# Mutating an antibody Fv against nitrogen regulatory protein P-II

Target, nitrogen regulatory protein P-II from Bacillota: MQVLFLVLHKVEKLDDLLVVLQNNGITGGTIIESKGMINTLKSNNNFIIESLKIFLEDPREASKTLFFILEKEKVEIARKVIDEALGGINNPNTGIMFGFDLAFVDGLNN

Starting Fv: VH: QVQLVQSGAEVKKPGASVKVSCKASGYTFTSHLIHWVRQAPGQGLEWMGWIDPYNGNTNYAQKVQGRVTMTADTSTSTAYMDLRSLRSDDTAVYYCARNEGYVGIAVWGQGTTVTVSS VL: DIVMTQTPLSLSVTPGQPASISCKSSQSLQVSSTFNLLYWYLQKPGQPPQLLIYEASKRASGVPDRFSGSGSGTDFTLKISRVEAEDVGIYYCMQSRQSPYTFGQGTKVEIK

The predicted pose of the binder on its target:
């Protein structure tokens, strides 16, 4: 069992992404509202780090973070499907996808 | 290899219920959706819904919402479709089918004929 | 519901000749520039349906290369470059863009 995270910046693609994931047997998952660090710092007013801005993405709108607890075979399907649905995960302002192994899982059928 | 084997033909009266089984083999049952699709005599294909055997999530076509229940028994690798309050226009061949990765619905059962007549 | 309209509904073909089937959807099936949720199935007499094409243009495993799919958005085409006797049956397009999944009416292909 692995967990797959997607920090989605291209939030207009969320509905399309959910359809494609569901069609490929990924019918569960968790969606969280999220906000990037630099956007949070700008919300405190007058905080500007110009040299830091060059290296950080600065979304002005809320991001969505999705995570899925999946078998390893399904993680590979999900990664490919997400990449295709977003038109390439590595394109600017699209998102970040990562995963890791789970040491244990309780309550999976809830 | 991958197989879906369905229960035998059924004859029912209007108002009754039918429960069709779909025994899966040759793969990890909980890793793939099971779809139900029906075909009335001489007619096209009609999607009824899917079940995710992993978590029990379902998605039903609105036309059959409220009359259909799809379940999965992971201990026997068997999916079930229960259709209640049968009408004569429910007469059809009922197929179970499995999704397969990103190719969609690809593996089909042999079909189960359900005849609803007075 | 997304309505899927196939034309023609019936097609008689001389063996070895090409055939072409159109499928039009009432709404776009496009997810991204190269990704459309459109499928083609063949149902041979007395058999369950079999998948031919997924993502509008990709052949399923074991499907001969005489079958090809094309199109995007709302207009899709299945072509058979050289029809053989084993290609007889009813062809359906299907969409999975929106619940409920819907099929076209079917196109019956026969040999003259």
């Amino acid at each position: 069992m692995q967990v797959l995270f997607l920090v989605l910046h291209k939030v207009e693609k969320l509905d399309d992404l959910l359809v494609v994931l569901q069609n490929n047997g990924i019918t569960g998952g968790t969606i969280i509202e999220s906000k990037g660090m630099i956007n949070t710092l700008k919300s405190n007013n007058n905080f500007i780090i110009e040299s830091l801005k060059i290296f950080l993405e600065d979304p002005r709108e809320a991001s969505k973070t999705l995570f899925f607890i999946l078998e390893k075979e399904k993680v590979e399907i999900a990664r490919k499907v997400i990449d295709e649905a977003l038109g390439g995960i590595n394109n600017p302002n699209t998102g970040i996808m990562f995963g890791f192994d789970l040491a244990f899982v309780d309550g999976l059928n809830n | 290899q991958v197989q879906l084997v369905q229960s035998g033909a059924e004859v029912k009266k209007p108002g009754a219920s039918v429960k069709v089984s779909c025994k899966a083999s040759g793969y990890t049952f909980t890793s793939h959706l099971i779809h139900w699709v029906r075909q009335a005599p001489g007619q096209g294909l009609e999607w009824m819904g899917w079940i995710d055997p992993y978590n029990g999530n379902t998605n039903y076509a609105q036309k059959v919402q409220g009359r259909v229940t799809m379940t999965a028994d992971t201990s026997t690798s068997t999916a079930y479709m229960d259709l209640r309050s049968l009408r004569s226009d429910d007469t059809a061949v009922y197929y179970c089918a499995r999704n397969e990765g990103y190719v969609g619905i690809a593996v089909w059962g042999q079909g189960t004929t359900v005849t609803v007549s007075s | 519901d997304i309505v899927m309209t196939q034309t023609p509904l019936s097609l008689s073909v001389t063996p070895g000749q090409p055939a072409s089937i159109s499928c039009k959807s009432s709404q776009s099936l496009q997810v991204s520039s190269t990704f459309n949720l459109l499928y083609w199935y063949l149902q041979k007499p007395g058999q369950p349906p079999q998948l031919l094409i997924y993502e509008a243009s990709k052949r399923a495993s074991g499907v001969p290369d005489r079958f090809s799919g094309s199109g995007s958005g709302t207009d899709f085409t299945l072509k058979i470059s050289r029809v053989e006797a084993e290609d007889v049956g009813i062809y359906y397009c299907m969409q999975s863009r929106q619940s409920p999944y819907t099929f076209g009416q079917g196109t019956k292909v026969e040999i003259k």

The site spanned two helical stretches of the target, K13 to N24 and E73 to A85, and nearby loops, including G25 and T27. Binder residues are marked HC (heavy chain) or LC (light chain) and numbered sequentially along each chain; unmarked residues are the target's. Every structure and every effect on binding was computed by a predictive model, not measured.

## Candidate 1: HC Y54→F, LC F35→Q

HC Y54 lay against M1 and L108, and LC F35 covered V20, E84 and A85. Predicted binding was essentially unchanged, so the start remained the working design. HC F54 added L70 and E71, while LC Q35 kept only E84. Gains and losses may have cancelled.

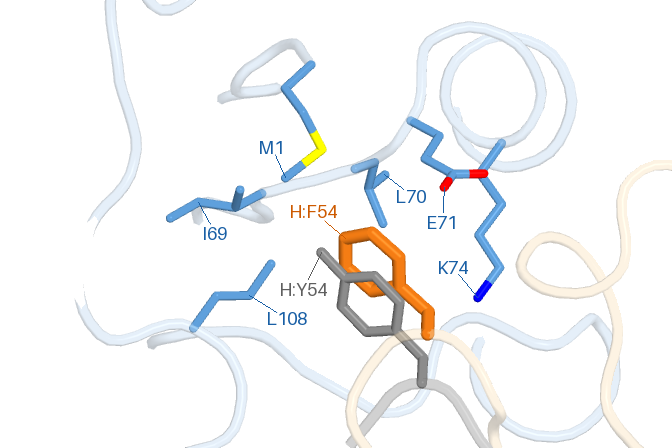
HC Y54→F, old side chain gray and new orange, with target residues including M1, E71 and L108 in blue. Throughout, dashed lines are the polar contacts of just the one model drawn; the text counts only contacts that most of the models share.

## Candidate 2: HC N55→P, LC L37→R

HC N55 hydrogen-bonded to T27, and LC L37 grazed V19, V20 and N23. The modelled interaction got far weaker, and the Fv could not be placed reliably. Proline lacks asparagine's hydrogen-bonding groups, and arginine may have been too long and polar beside the valines.

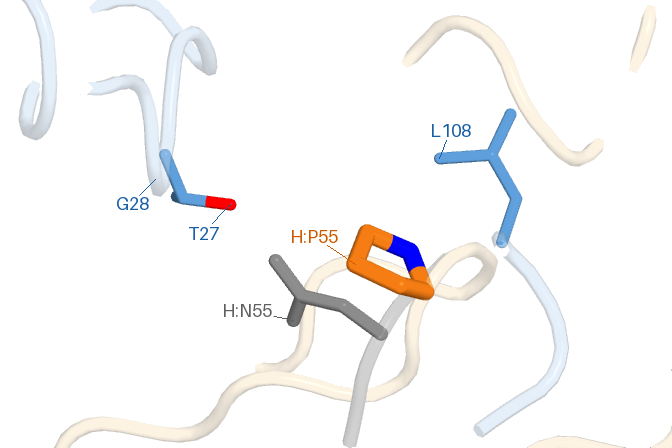
HC N55→P with target T27, G28 and L108.

## Candidate 3: HC W50→Y, HC Y102→F, LC V31→T

HC W50 rested on Q22 and T27. HC Y102 hydrogen-bonded to N24 and K80 and touched V81, while LC V31 met K13, D16, V20 and A85. Modelled binding held about level, and the mutations were not kept. The pose shifted: HC Y50 only brushed Q22, HC F102 moved to V20, E84 and A85, and LC T31 hydrogen-bonded to D16. These contacts perhaps offset lost bonds to T27.

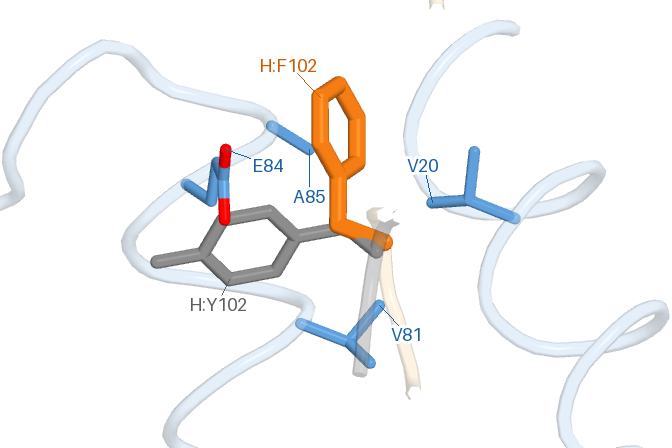
HC Y102→F near target V20, E84 and A85, with the old binder overlaid on the new pose.

## Candidate 4: LC S96→T

LC S96 hydrogen-bonded to N23 through both backbone and side chain. The mutation was predicted to boost binding and entered the working design. Threonine kept the same bonds, and HC Y102 lost its packing against V81, so the contacts did not explain the gain. The branched side chain may have steadied the loop.

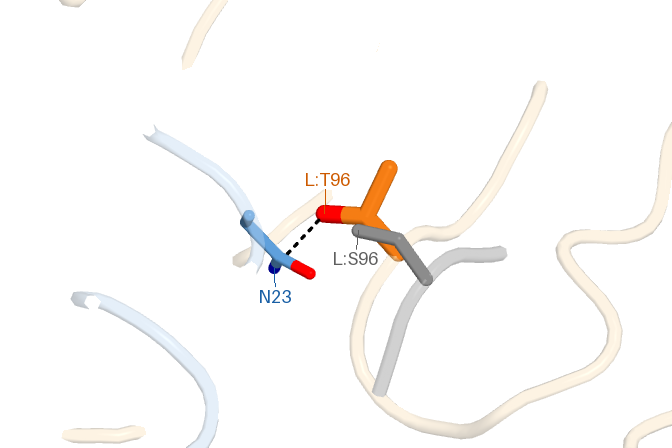
LC S96→T beside target N23.

## Candidate 5: HC Y54→F, LC S33→K, LC R97→F

HC Y54 touched L108, LC S33 had no stable partner, and LC R97 formed a salt bridge with D16. Together the mutations weakened the modelled interaction. In a shifted pose, HC F54 met E71, E73 and K74, neither new LC residue engaged steadily, and HC W50 and HC D52 lost contacts with T27. Removing the salt bridge plausibly let the Fv slide.

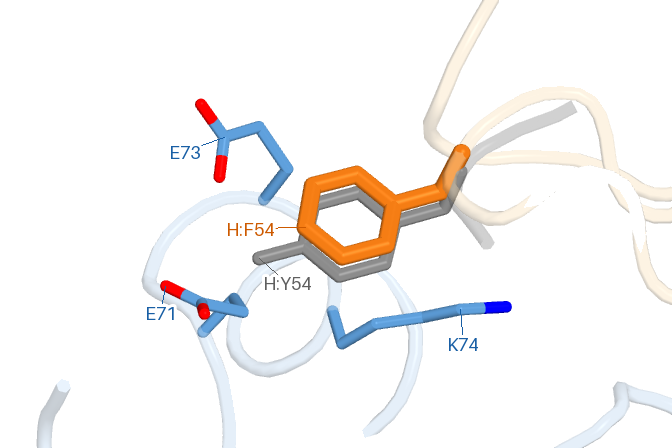
HC Y54→F near target E71, E73 and K74, with the old binder overlaid on the new pose.

## Candidate 6: HC G101→Y, LC S33→P, LC F35→S

HC G101 scarcely reached N24 and I77, LC S33 had no steady contact, and LC F35 covered V20, E84 and A85. The modelled interaction got stronger, and all three mutations were carried forward.

HC Y101 lay against N24, K74 and I77, while LC P33 and LC S35 made no lasting contact. E84 lost its backbone bond to LC S32, but also its closeness to the like-charged LC E55. Filling the space beside glycine with a ring seemed the likeliest benefit, though it was not tested alone.

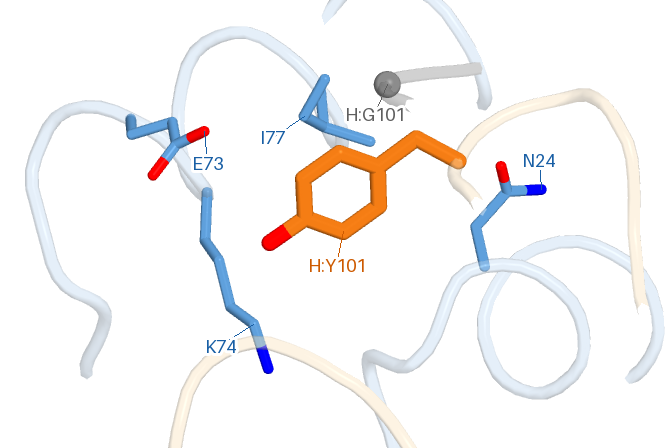
HC G101→Y with target N24, K74 and I77.

## Candidate 7: HC Y54→T, HC Y101→K, LC S32→N

HC Y54 contacted L108, HC Y101 covered N24, K74 and I77, and LC S32 skimmed K13. Predicted binding diminished. HC T54 hydrogen-bonded to K74, HC K101 formed a salt bridge with E73, and LC N32 grazed E84 and A85. Surface polar contacts compete with water, and these apparently did not repay the lost aromatic packing and the lost bond from HC N55 to T27.

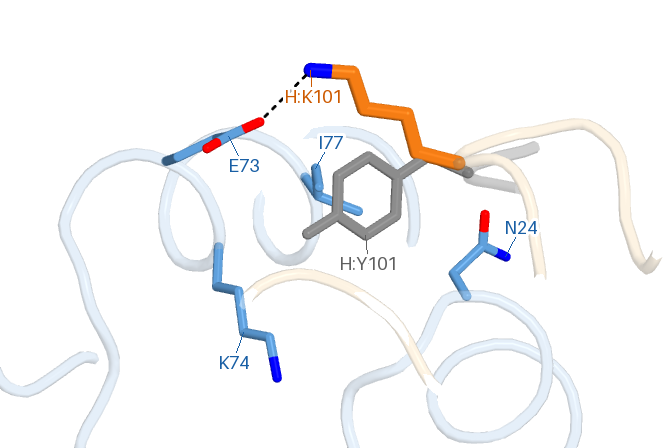
HC Y101→K with target E73, K74 and I77.

## Candidate 8: HC N99→Q

HC N99 hydrogen-bonded to the backbone of N23. Lengthening it made little difference to predicted binding, and the asparagine stayed. Glutamine also reached the backbone of Q22, but LC Y101 lost its bond to N23, possibly an even trade.

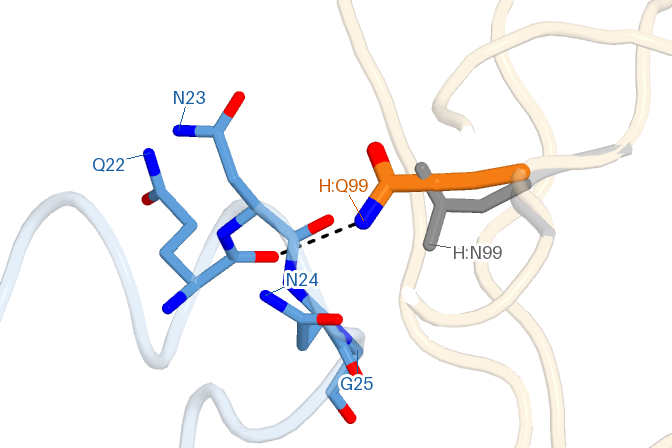
HC N99→Q alongside target Q22 to G25.

## Candidate 9: HC H32→Y, HC Y54→F

HC H32 had no consistent partner, and HC Y54 touched L108. The modelled interaction stayed about as strong, leaving the working design as it was. HC Y32 remained unengaged, while HC F54 added M1 and E71. The hydroxyl of HC Y54 appeared dispensable.

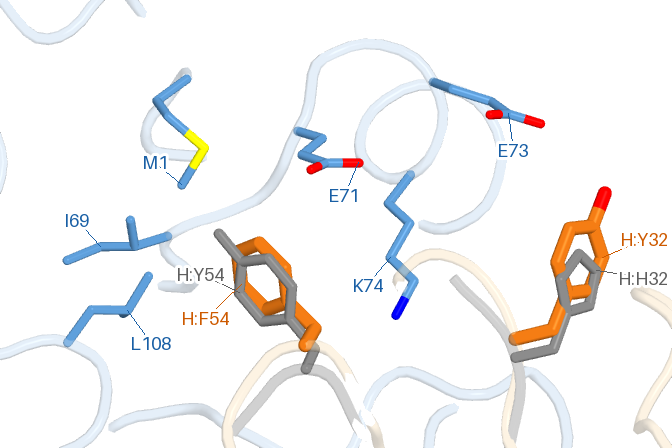
HC Y54→F and HC H32→Y with target M1, E71, K74 and L108.

## Candidate 10: HC T30→Q, HC D52→S

HC T30 brushed K74, while HC D52 hydrogen-bonded to T27 and packed against it. This pair was predicted to diminish binding. HC Q30 still only brushed K74, HC S52 hardly reached T27, and HC Y54 moved from L108 to E71 and K74. Serine was probably too short to preserve the T27 bond.

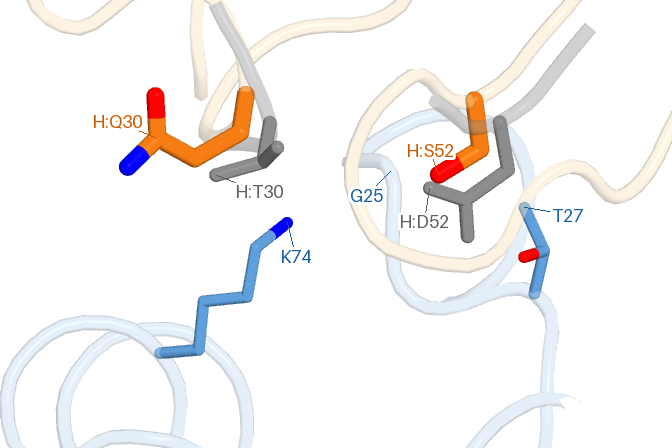
HC D52→S and HC T30→Q with target G25, T27 and K74.

## Candidate 11: HC N57→D, LC Y101→A

HC N57 hydrogen-bonded to the backbone and side chain of T27, and LC Y101 to N23. A weaker modelled interaction resulted. Those bonds disappeared, as did the one from HC N55 to T27. Unlike asparagine, a charged aspartate side chain cannot donate a hydrogen bond, which may have unsettled this cluster, although the alanine could also have contributed.

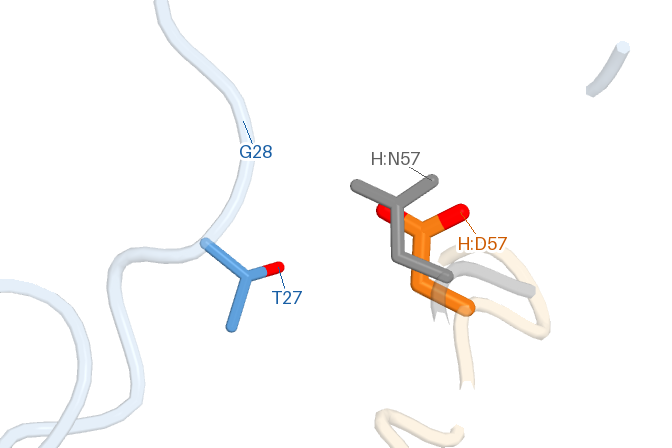
HC N57→D beside target T27 and G28.

## Candidate 12: LC S35→F, LC Y101→Q

LC S35 made no stable contact, and LC Y101 hydrogen-bonded to N23. Predicted binding strengthened, and this became the working design.

The restored LC F35 again covered V20, E84 and A85, and LC S32 regained the E84 backbone, although LC E55 was once more near that acid. LC Q101 only grazed N23. The recovered packing may have helped, but the ring had been removed without net cost in candidates 1 and 6, so the glutamine could have mattered too.

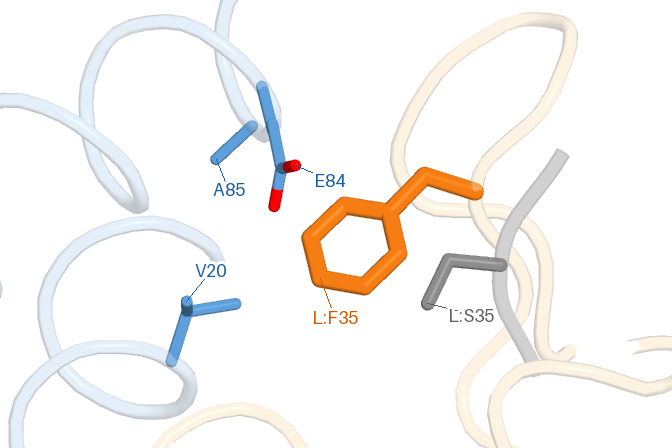
LC S35→F with target V20, E84 and A85.

## Candidate 13: HC D52→R, LC V31→Q, LC S32→N

HC D52 held T27, and LC S32 bonded to the E84 backbone. LC V31 sat among D16, V20 and A85, its backbone bonded to K13. Predicted binding fell sharply, with no dependable pose to inspect. A long cation in place of aspartate may have disrupted the T27 cluster, and glutamine may have suited valine's compact, partly nonpolar niche poorly.

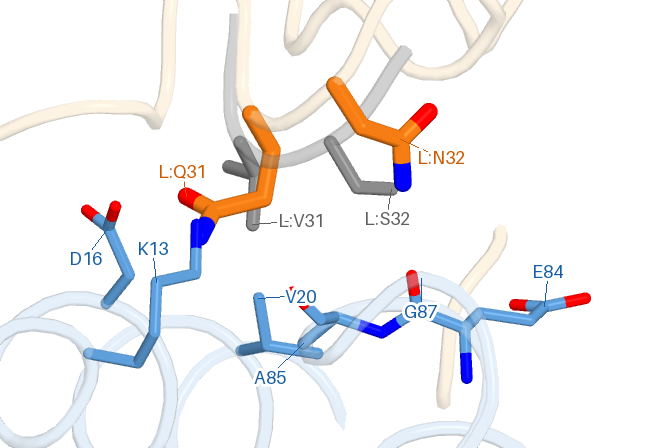
LC V31→Q and LC S32→N, overlaid on the earlier pose, near target K13, D16, V20 and E84.

## Candidate 14: HC L33→Y, LC L37→F

HC L33 rested on G25, and LC L37 lightly touched V19, V20 and N23. With the two rings, the modelled interaction got weaker. HC Y33 bonded to the Q22 backbone and LC F37 pressed against D16, V19 and V20, but HC W50 and HC D52 lost contacts with T27. The added bulk may have displaced more valuable interactions.

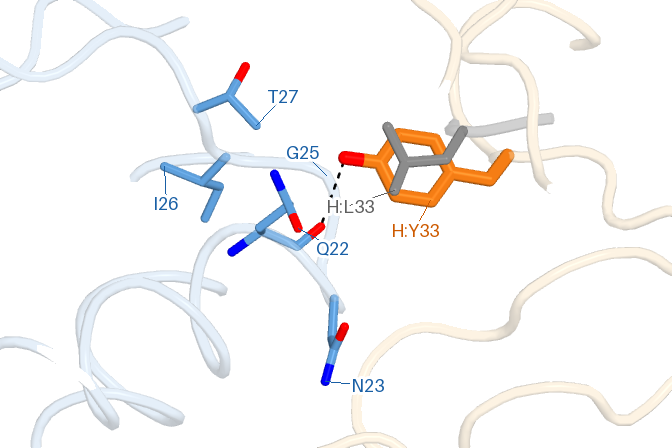
HC L33→Y with target Q22, G25 and T27.

## Candidate 15: LC S32→F

LC S32 hydrogen-bonded to the backbone of E84. This mutation alone diminished predicted binding. Phenylalanine spread across K13, D16, L17, V20 and A85, but the E84 bond went, along with backbone bonds from LC V31 to K13 and HC S31 to K74. Broader packing apparently could not replace them.

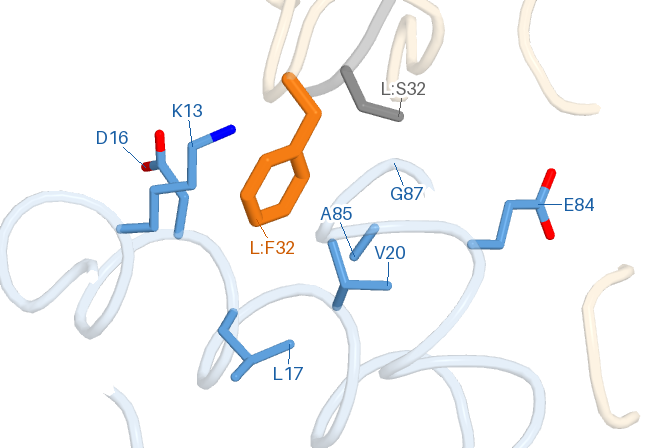
LC S32→F among target K13, D16, L17, V20 and A85.

## Candidate 16: HC D52→N, HC N57→K, LC R97→L

HC D52 and HC N57 hydrogen-bonded to T27, and LC R97 paired with D16. The modelled interaction became much weaker, and no trustworthy pose emerged. Disturbing polar anchors on both chains at once was the likely cause, though their shares could not be separated.

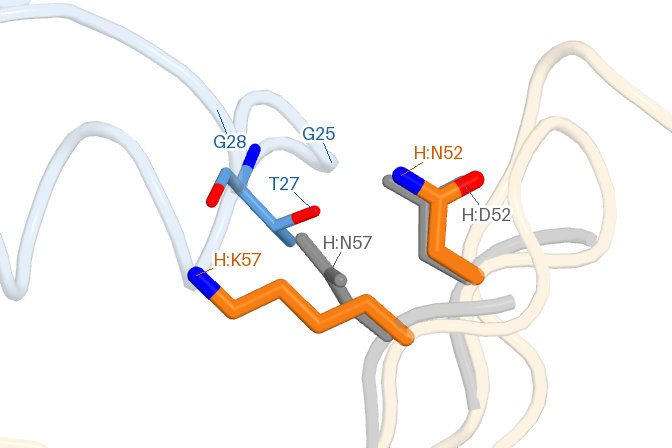
HC D52→N and HC N57→K, overlaid on the earlier pose, near target G25, T27 and G28.

## The final design and what the predictions favored

Candidate 12 was the best overall, with far stronger predicted binding than the start. It carried HC G101→Y, LC S33→P, LC S96→T and LC Y101→Q.

Final Fv: VH: QVQLVQSGAEVKKPGASVKVSCKASGYTFTSHLIHWVRQAPGQGLEWMGWIDPYNGNTNYAQKVQGRVTMTADTSTSTAYMDLRSLRSDDTAVYYCARNEYYVGIAVWGQGTTVTVSS VL: DIVMTQTPLSLSVTPGQPASISCKSSQSLQVSPTFNLLYWYLQKPGQPPQLLIYEASKRASGVPDRFSGSGSGTDFTLKISRVEAEDVGIYYCMQTRQSPQTFGQGTKVEIK

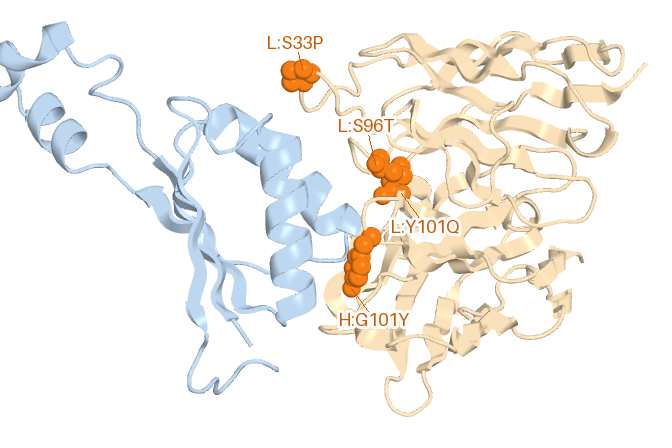
The final complex, with the target pale blue, the binder pale orange and side chains differing from the start as orange spheres.

The predictions favored a binder that surrounded T27 with HC W50 and the short polar side chains of HC D52, HC N55 and HC N57. They also favored threonine at LC 96 and an amide at HC 99 for N23, and arginine at LC 97 opposite D16. The best model placed aromatic rings at HC 101, HC 102 and LC 35 against the helices, with a compact valine at LC 31 and a small hydrogen-bonding serine at LC 32. Of these preferences, only those at LC 96 and LC 32 were established by single mutations.

Designs fared worse in the predictions when they altered the polar residues around T27, gave up the D16 salt bridge, put lysine at HC 101, or added bulk at HC 33, LC 32 or LC 37. New contacts generally did not improve modelled binding when they came at the expense of the hydrogen bonds to T27.